Scientist: What is the target?

Colleague: A DUF7281 domain-containing protein from Marinobacter, possibly just one domain of it. Its partner here is a 63-residue minibinder.

Scientist: These are the sequences.

Target: MKAEFKAIATLLQGGKREIARSSNVWKRIHEETGLGAVRGNKFLFSEDELDKLRQYGRSLTDGELDPQFYQPAGSRMDMAEIHNNEKFASQSVFGSLLLLATAGDASVSISGHPSATQLGSLLAVKPDAINREVLTQQNLIVIENGSLMPNWHRIVLPQAWQDAVLLYRGHGENARDVNKLAQAQPSGRLALYYDFDPAGMAMALNWGRGHILVPQDWQALDCSASGGLSQRGTYRQQHASLDMAQAVAWTDQQRGILAFMANQECAIMQEHITARALPLVAIAG

Starting binder: MIIYRIIFFPLSEKERFVKALYKAYKAYNNGEVNDVEYFEDDDSYILIIEYDVEEDELVKSIQ

Co-folded model of the target and the binder:
Amino acid sequence: MKAEFKAIATLLQGGKREIARSSNVWKRIHEETGLGAVRGNKFLFSEDELDKLRQYGRSLTDGELDPQFYQPAGSRMDMAEIHNNEKFASQSVFGSLLLLATAGDASVSISGHPSATQLGSLLAVKPDAINREVLTQQNLIVIENGSLMPNWHRIVLPQAWQDAVLLYRGHGENARDVNKLAQAQPSGRLALYYDFDPAGMAMALNWGRGHILVPQDWQALDCSASGGLSQRGTYRQQHASLDMAQAVAWTDQQRGILAFMANQECAIMQEHITARALPLVAIAG
Amino acid sequence: MIIYRIIFFPLSEKERFVKALYKAYKAYNNGEVNDVEYFEDDDSYILIIEYDVEEDELVKSIQ
Repeated sequence: MKAEFKAIATLLQGGKREIARSSNVWKRIHEETGLGAVRGNKFLFSEDELDKLRQYGRSLTDGELDPQFYQPAGSRMDMAEIHNNEKFASQSVFGSLLLLATAGDASVSISGHPSATQLGSLLAVKPDAINREVLTQQNLIVIENGSLMPNWHRIVLPQAWQDAVLLYRGHGENARDVNKLAQAQPSGRLALYYDFDPAGMAMALNWGRGHILVPQDWQALDCSASGGLSQRGTYRQQHASLDMAQAVAWTDQQRGILAFMANQECAIMQEHITARALPLVAIAG
Repeated sequence: MIIYRIIFFPLSEKERFVKALYKAYKAYNNGEVNDVEYFEDDDSYILIIEYDVEEDELVKSIQ
């Protein structure tokens, strides 16, 4: 796909009439077509010129594609919600499947066959295909946010959890199957990895068992607006979750984390923790 | 038992993706996997392979 075609598609579908002249792609388009009035550091396009850009974009694909209606396959958000994304649903692909990965030396037993994921890959499998007895002998980490799953290998796991099956929590019906597997897991071999915010803590503590993965140096996290990690607007929507988490907290460490979140108005996504390679620690859940 | 392997390739690694796709199609043509699909989003090429778990080592080698 030519870069010029994609640039024209973005402009037409976004309803824009101006583009920065610093863009090398748009410089090439302007040089080739003469379209766009030069005004300062911008190209400005009339309605007639937008129509001509559409026709030029069609010519780049010999008329086979129209930049006005071109839709690229998938998006990053679609991949993050694979279980709930109808775009992948042939009925056999994602409708009722568990989404998982294997960290370190971990594997899942599927019909007697050990299977593992390489970096940047995932497995999708029916819940009843996993040997649950074998799974209970391994570490299991439940991951709340599906957008983390493509990058599971970037999670800096605690040493005791380096070998683990990573299981996406899922939504709706799939979440019920995940809950069944996690409830069957011995408490000492179950960990929950949720966002570092009151809602994440509330959901993790609601399990009433297992471990919670949190940033190792959580006391040193910069939750200020200038620090850029915390989404204070997101935190302020979570007062009920904070109240619930505080009511069910049963260790000093849990209470300390919740007090830190309240004092700092802290809400940090798993993706930010992982992108910054912040090491995790397992605390009592 | 039928399982799916989902493989993510950064857009900067197009040559690696194309090589993997070729291997996946070869496995499909040989009857070793049941289906091969792919697509591109803003960040990745994504390869999805449907196969019987008995072929797991072959499919892992595609990546």

Where does the binder sit?

Colleague: Its first strand pairs with the target's stretch from G120 to A124, through backbone hydrogen bonds from binder Y4, I6 and F8. Around that pairing, the target offers hydrophobic side chains such as F94, L97, I110 and V125, and polar ones such as S115 and S121. All structures and binding effects here are computed rather than measured, so they may be mistaken.

Scientist: Taking the starting binder as the current lead, what does Y4L do?

Colleague: Predicted binding is reduced. Y4, in the first strand, lies against target L97 and A124. Leucine keeps the backbone hydrogen bond and the packing with A124, but loses L97, and the binder shifts. The shorter side chain probably cannot cover the surface that the ring does.

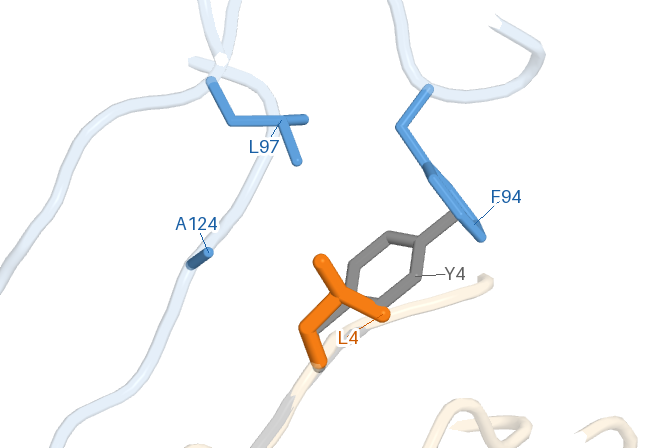
Y4L beside target F94, L97 and A124, with the old side chain gray, the new one orange and target residues blue. Here and below, any dashes link polar atoms that lie close in one sampled model; the discussion ignores those that don't recur across predictions.

Scientist: And F39Y?

Colleague: Predicted binding is essentially unchanged. F39, in the second strand, rests on target M79, whereas tyrosine finds no lasting contact. The binder moves and its Y4 picks up target F94, which may offset the loss. The lead keeps F39.

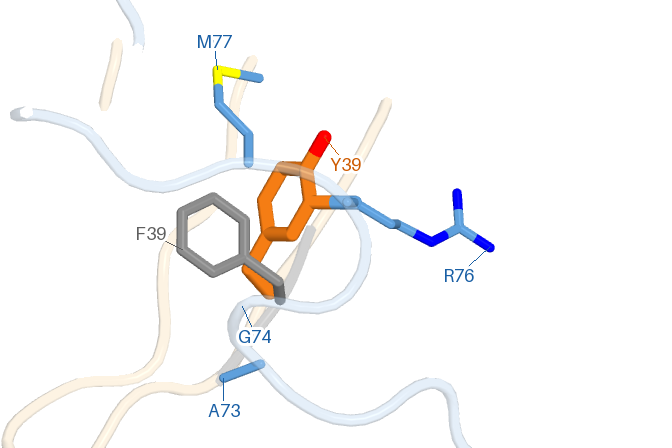
F39Y with target A73, G74, R76 and M77.

Scientist: What about I3T+K60N?

Colleague: The calculation strongly disfavors it. I3, in the first strand, nestles against target I110 and V125, while K60, in the second helix, only grazes A116 and Q118. The mutant has no reliable binding pose, so its contacts cannot be read. A smaller, more polar side chain at position 3 is a plausible cause, but the substitutions are not tested separately.

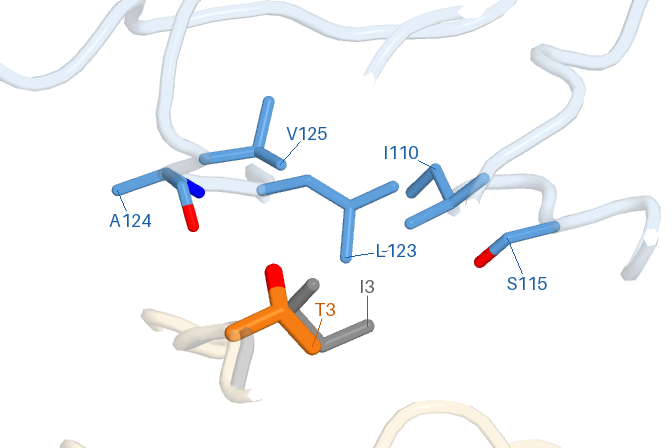
I3T, placed in the lead's pose, with target I110, S115, L123, A124 and V125.

Scientist: How does E50K fare?

Colleague: The predicted effect is about neutral. Neither glutamate nor lysine at this third-strand position holds a steady contact with the target at this stage, which may explain why reversing the charge matters so little. The binder shifts and Y4 again reaches target F94, but the substitution is not kept.

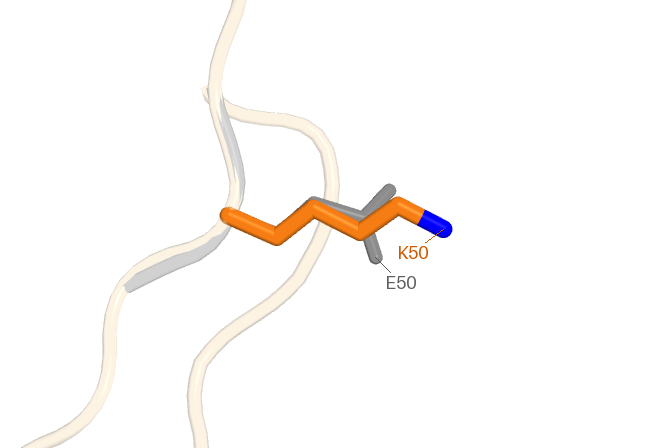
E50K, with no target residue near enough to be drawn.

Scientist: What happens with D41W?

Colleague: The modelled interaction stays about as strong. D41, in the second strand, has no persistent partner. Tryptophan leans on target E81 and I82, and the pose adjusts, with Y4 meeting F94. The extra contact brings no clear benefit, so the lead stands.

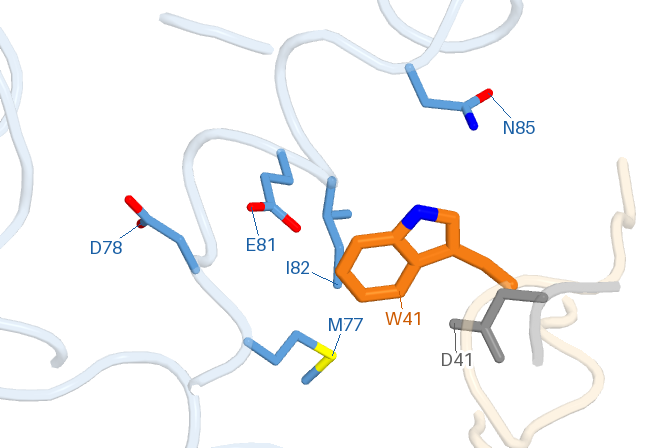
D41W with target M77, D78, E81, I82 and N85.

Scientist: And I3N+D56F?

Colleague: Predicted binding is greatly reduced, and the mutant cannot be placed on the target with confidence. Asparagine puts a polar amide where I3 meets target I110 and V125. Phenylalanine cannot supply the hydrogen bond that D56, in the second helix, makes to target S115. Either could be responsible, although both mutants that make position 3 more polar fare badly.

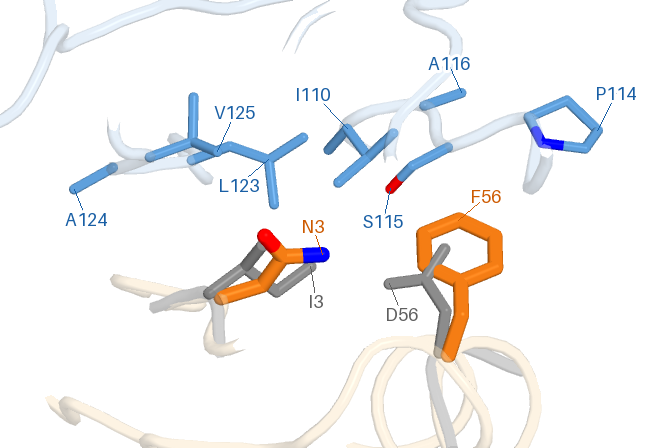
I3N+D56F, placed in the lead's pose, with target I110, P114, S115, A116, L123, A124 and V125.

Scientist: What does D41N do?

Colleague: The modelled interaction gets stronger. Where aspartate has no steady partner, asparagine sits against target H83 and N84 and hydrogen-bonds to N85. The binder resettles: its D42 pairs backbone to backbone with H83, its D43 bonds to the backbone of N85, and its F8 contacts N85 too.

Tryptophan also removes the charge, so that alone seems insufficient. A compact amide, able to donate and accept hydrogen bonds, probably suits this polar stretch. This mutant becomes the current lead.

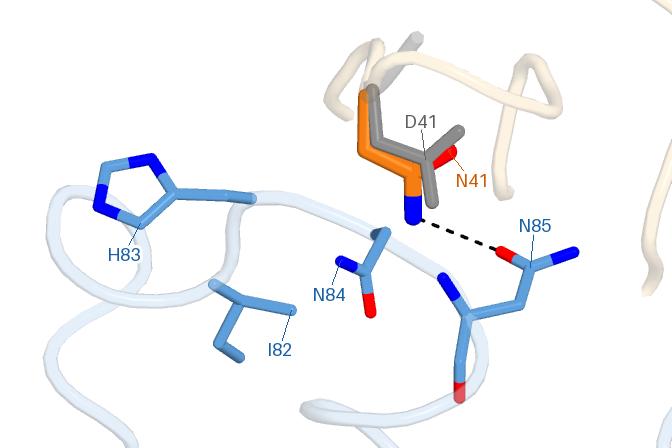
D41N with target I82, H83, N84 and N85.

Scientist: What about N34L on that background?

Colleague: The predicted effect is positive. N34, in the second strand, makes no lasting contact, but leucine lies against A3 and A7 on a target helix. Those alanines offer a small nonpolar surface, likely a better match for leucine than for an amide.

Elsewhere, binder I2 gains target A3, Y4 gains packing on A124, and N29 forms a backbone hydrogen bond to K16, while binder F39 and I48 lose touch with F88. The current lead now carries D41N+N34L.

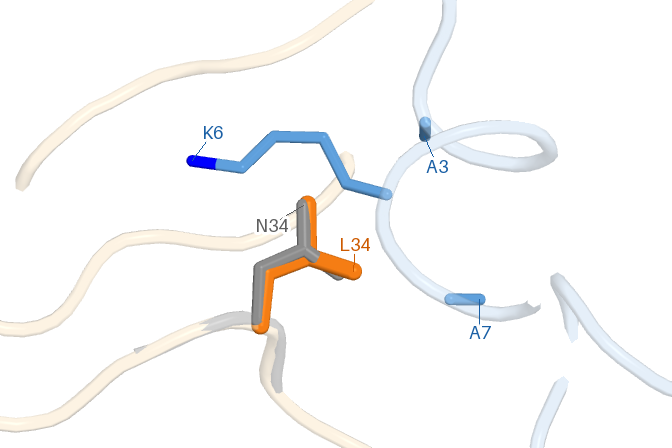
N34L with target A3, K6 and A7.

Scientist: How does D56S compare?

Colleague: Predicted binding is reduced, even though serine still hydrogen-bonds to target S115. The losses lie elsewhere: binder R5 no longer bonds to S115, and Q63 lets go of S121 and the L119 backbone. Binder I7 does gain a contact with S121. The aspartate may help organize this polar network, perhaps by positioning R5 with its negative charge. D56 stays.

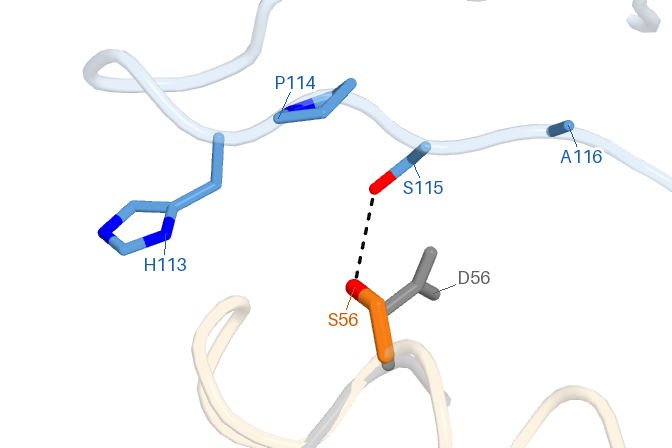
D56S with target H113, P114, S115 and A116.

Scientist: And F39E?

Colleague: The calculation disfavors it. Glutamate still touches target M79, as phenylalanine does, and binder I46 joins in, so the contacts alone do not explain the result. A charge beside methionine may be costly. That would fit the tolerance of uncharged tyrosine, although F39Y is tested on an earlier lead.

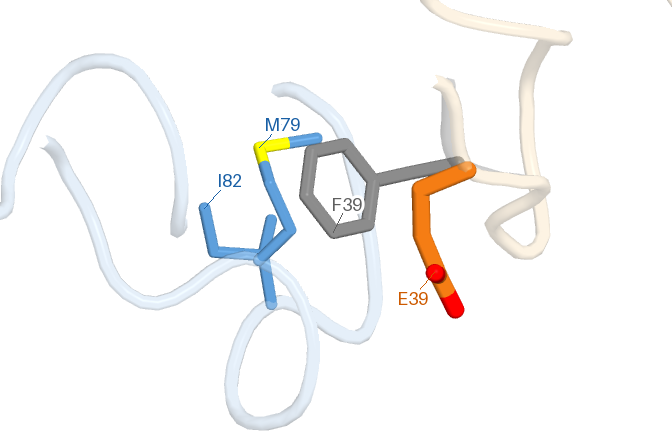
F39E with target M79 and I82.

Scientist: What comes of D43E+V53I?

Colleague: Predicted binding is improved. Both positions are in binder loops. D43 only brushes target N85 in this lead, whereas the longer glutamate lies against N84 and N85 and hydrogen-bonds to both the backbone and side chain of N85. Isoleucine keeps valine's partners, target I110 and H113, and may fill the space better.

The visible gain is at position 43, but neither substitution is tested alone, so the credit is unresolved. Both enter the current lead.

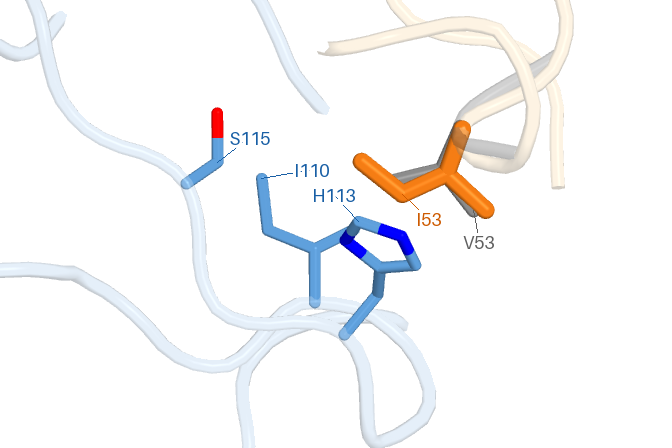
V53I with target I110, H113 and S115.

Scientist: What does Q63S do?

Colleague: It leaves predicted binding much the same. Q63, the binder's last residue, contacts target Q118 and hydrogen-bonds to S121 and the L119 backbone. Serine merely skims Q118. Binder K60 takes up contact with Q118, while I3 loses I110. Hydrogen bonds at a chain end may be worth little when water can replace them. The lead is retained.

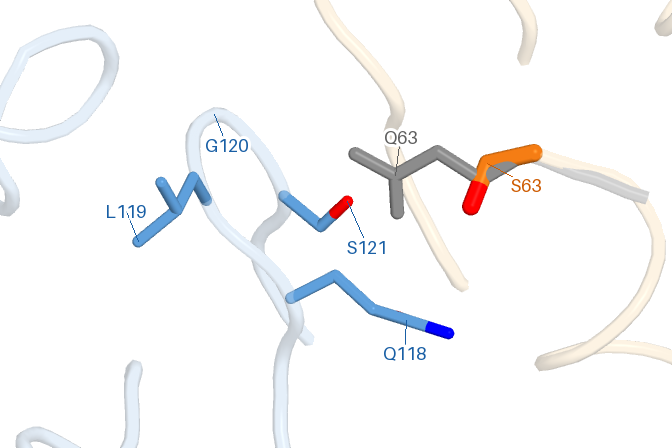
Q63S with target Q118, L119, G120 and S121.

Scientist: And F8P+Y51F?

Colleague: The predicted effect is strongly negative, and no dependable pose emerges. F8, in the first strand, fits among target N85, F88, L122 and P150 and shares a backbone hydrogen bond with G120. Proline lacks both the aromatic ring and the backbone NH, and tends to disrupt strands. Y51, in the third strand, has only a glancing contact with target L123. F8P is the likelier cause, though the pair does not prove it.

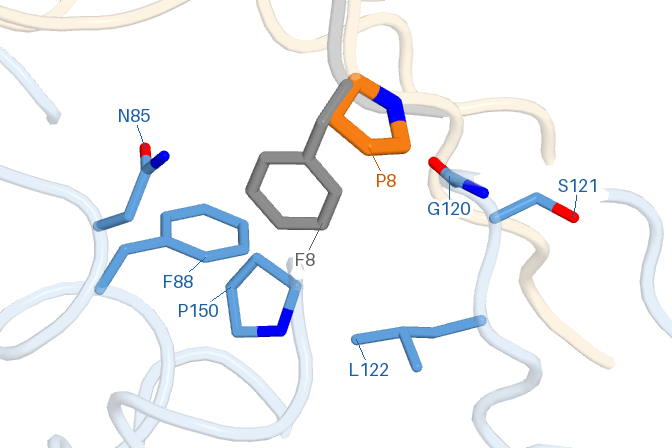
F8P, placed in the lead's pose, with target N85, F88, G120, S121, L122 and P150.

Scientist: What about Q63A?

Colleague: There is no clear change in the modelled interaction. Alanine gives up glutamine's contacts with target Q118, L119 and S121, and binder L34 loses target K6. Together with the serine result, this suggests that the terminal side chain contributes little. The lead keeps Q63.

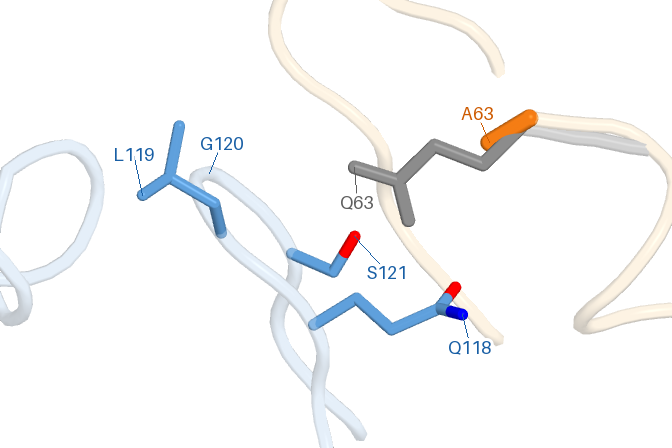
Q63A with target Q118, L119, G120 and S121.

Scientist: How does E32H fare?

Colleague: Predicted binding is about level. In this binder loop, histidine does what glutamate does, hydrogen-bonding to target S22 and resting against S22 and S23. Nearby, binder N30 trades packing on target A20 for a backbone hydrogen bond with it. The negative charge appears dispensable, and the lead is unchanged.

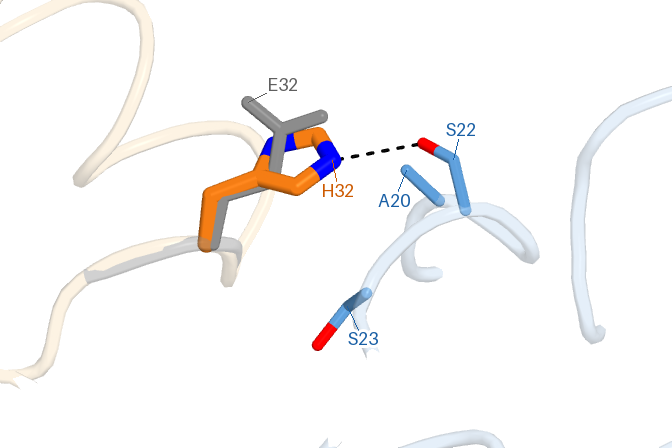
E32H with target A20, S22 and S23.

Scientist: Which design is best overall?

Colleague: The one carrying N34L+D41N+D43E+V53I. Its predicted binding is greatly improved over the start, and its interface is modelled with confidence. In that model, binder E37 forms a salt bridge with target R76, D52 and E54 do so with R28, and E50 with K6. The E50K result therefore may not carry over to this pose.

Final binder: MIIYRIIFFPLSEKERFVKALYKAYKAYNNGEVLDVEYFENDESYILIIEYDIEEDELVKSIQ

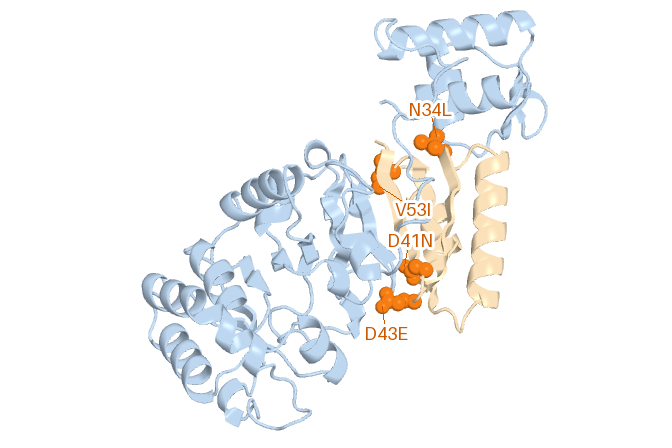
The final complex, with the target pale blue, the binder pale orange and side chains that differ from the start as orange spheres.

Scientist: So what does this target want from a binder?

Colleague: The predictions favor an intact first strand paired with target G120 to A124, with Y4's ring reaching F94 and L97. Hydrophobic I3, I6 and F8 line that strand, although the evidence for I3 and F8 comes from double mutants and I6 is untested.

Around that core, they favor leucine at binder position 34 against the target's alanines, asparagine at 41 against H83 to N85, and aspartate at 56 beside S115. Glutamate at 43 and isoleucine at 53 are favored as a pair. Binder positions 32 and 63 look tolerant.

They argue against leucine at 4, glutamate at 39 and serine at 56, and, less certainly, against polar residues at 3 or proline at 8.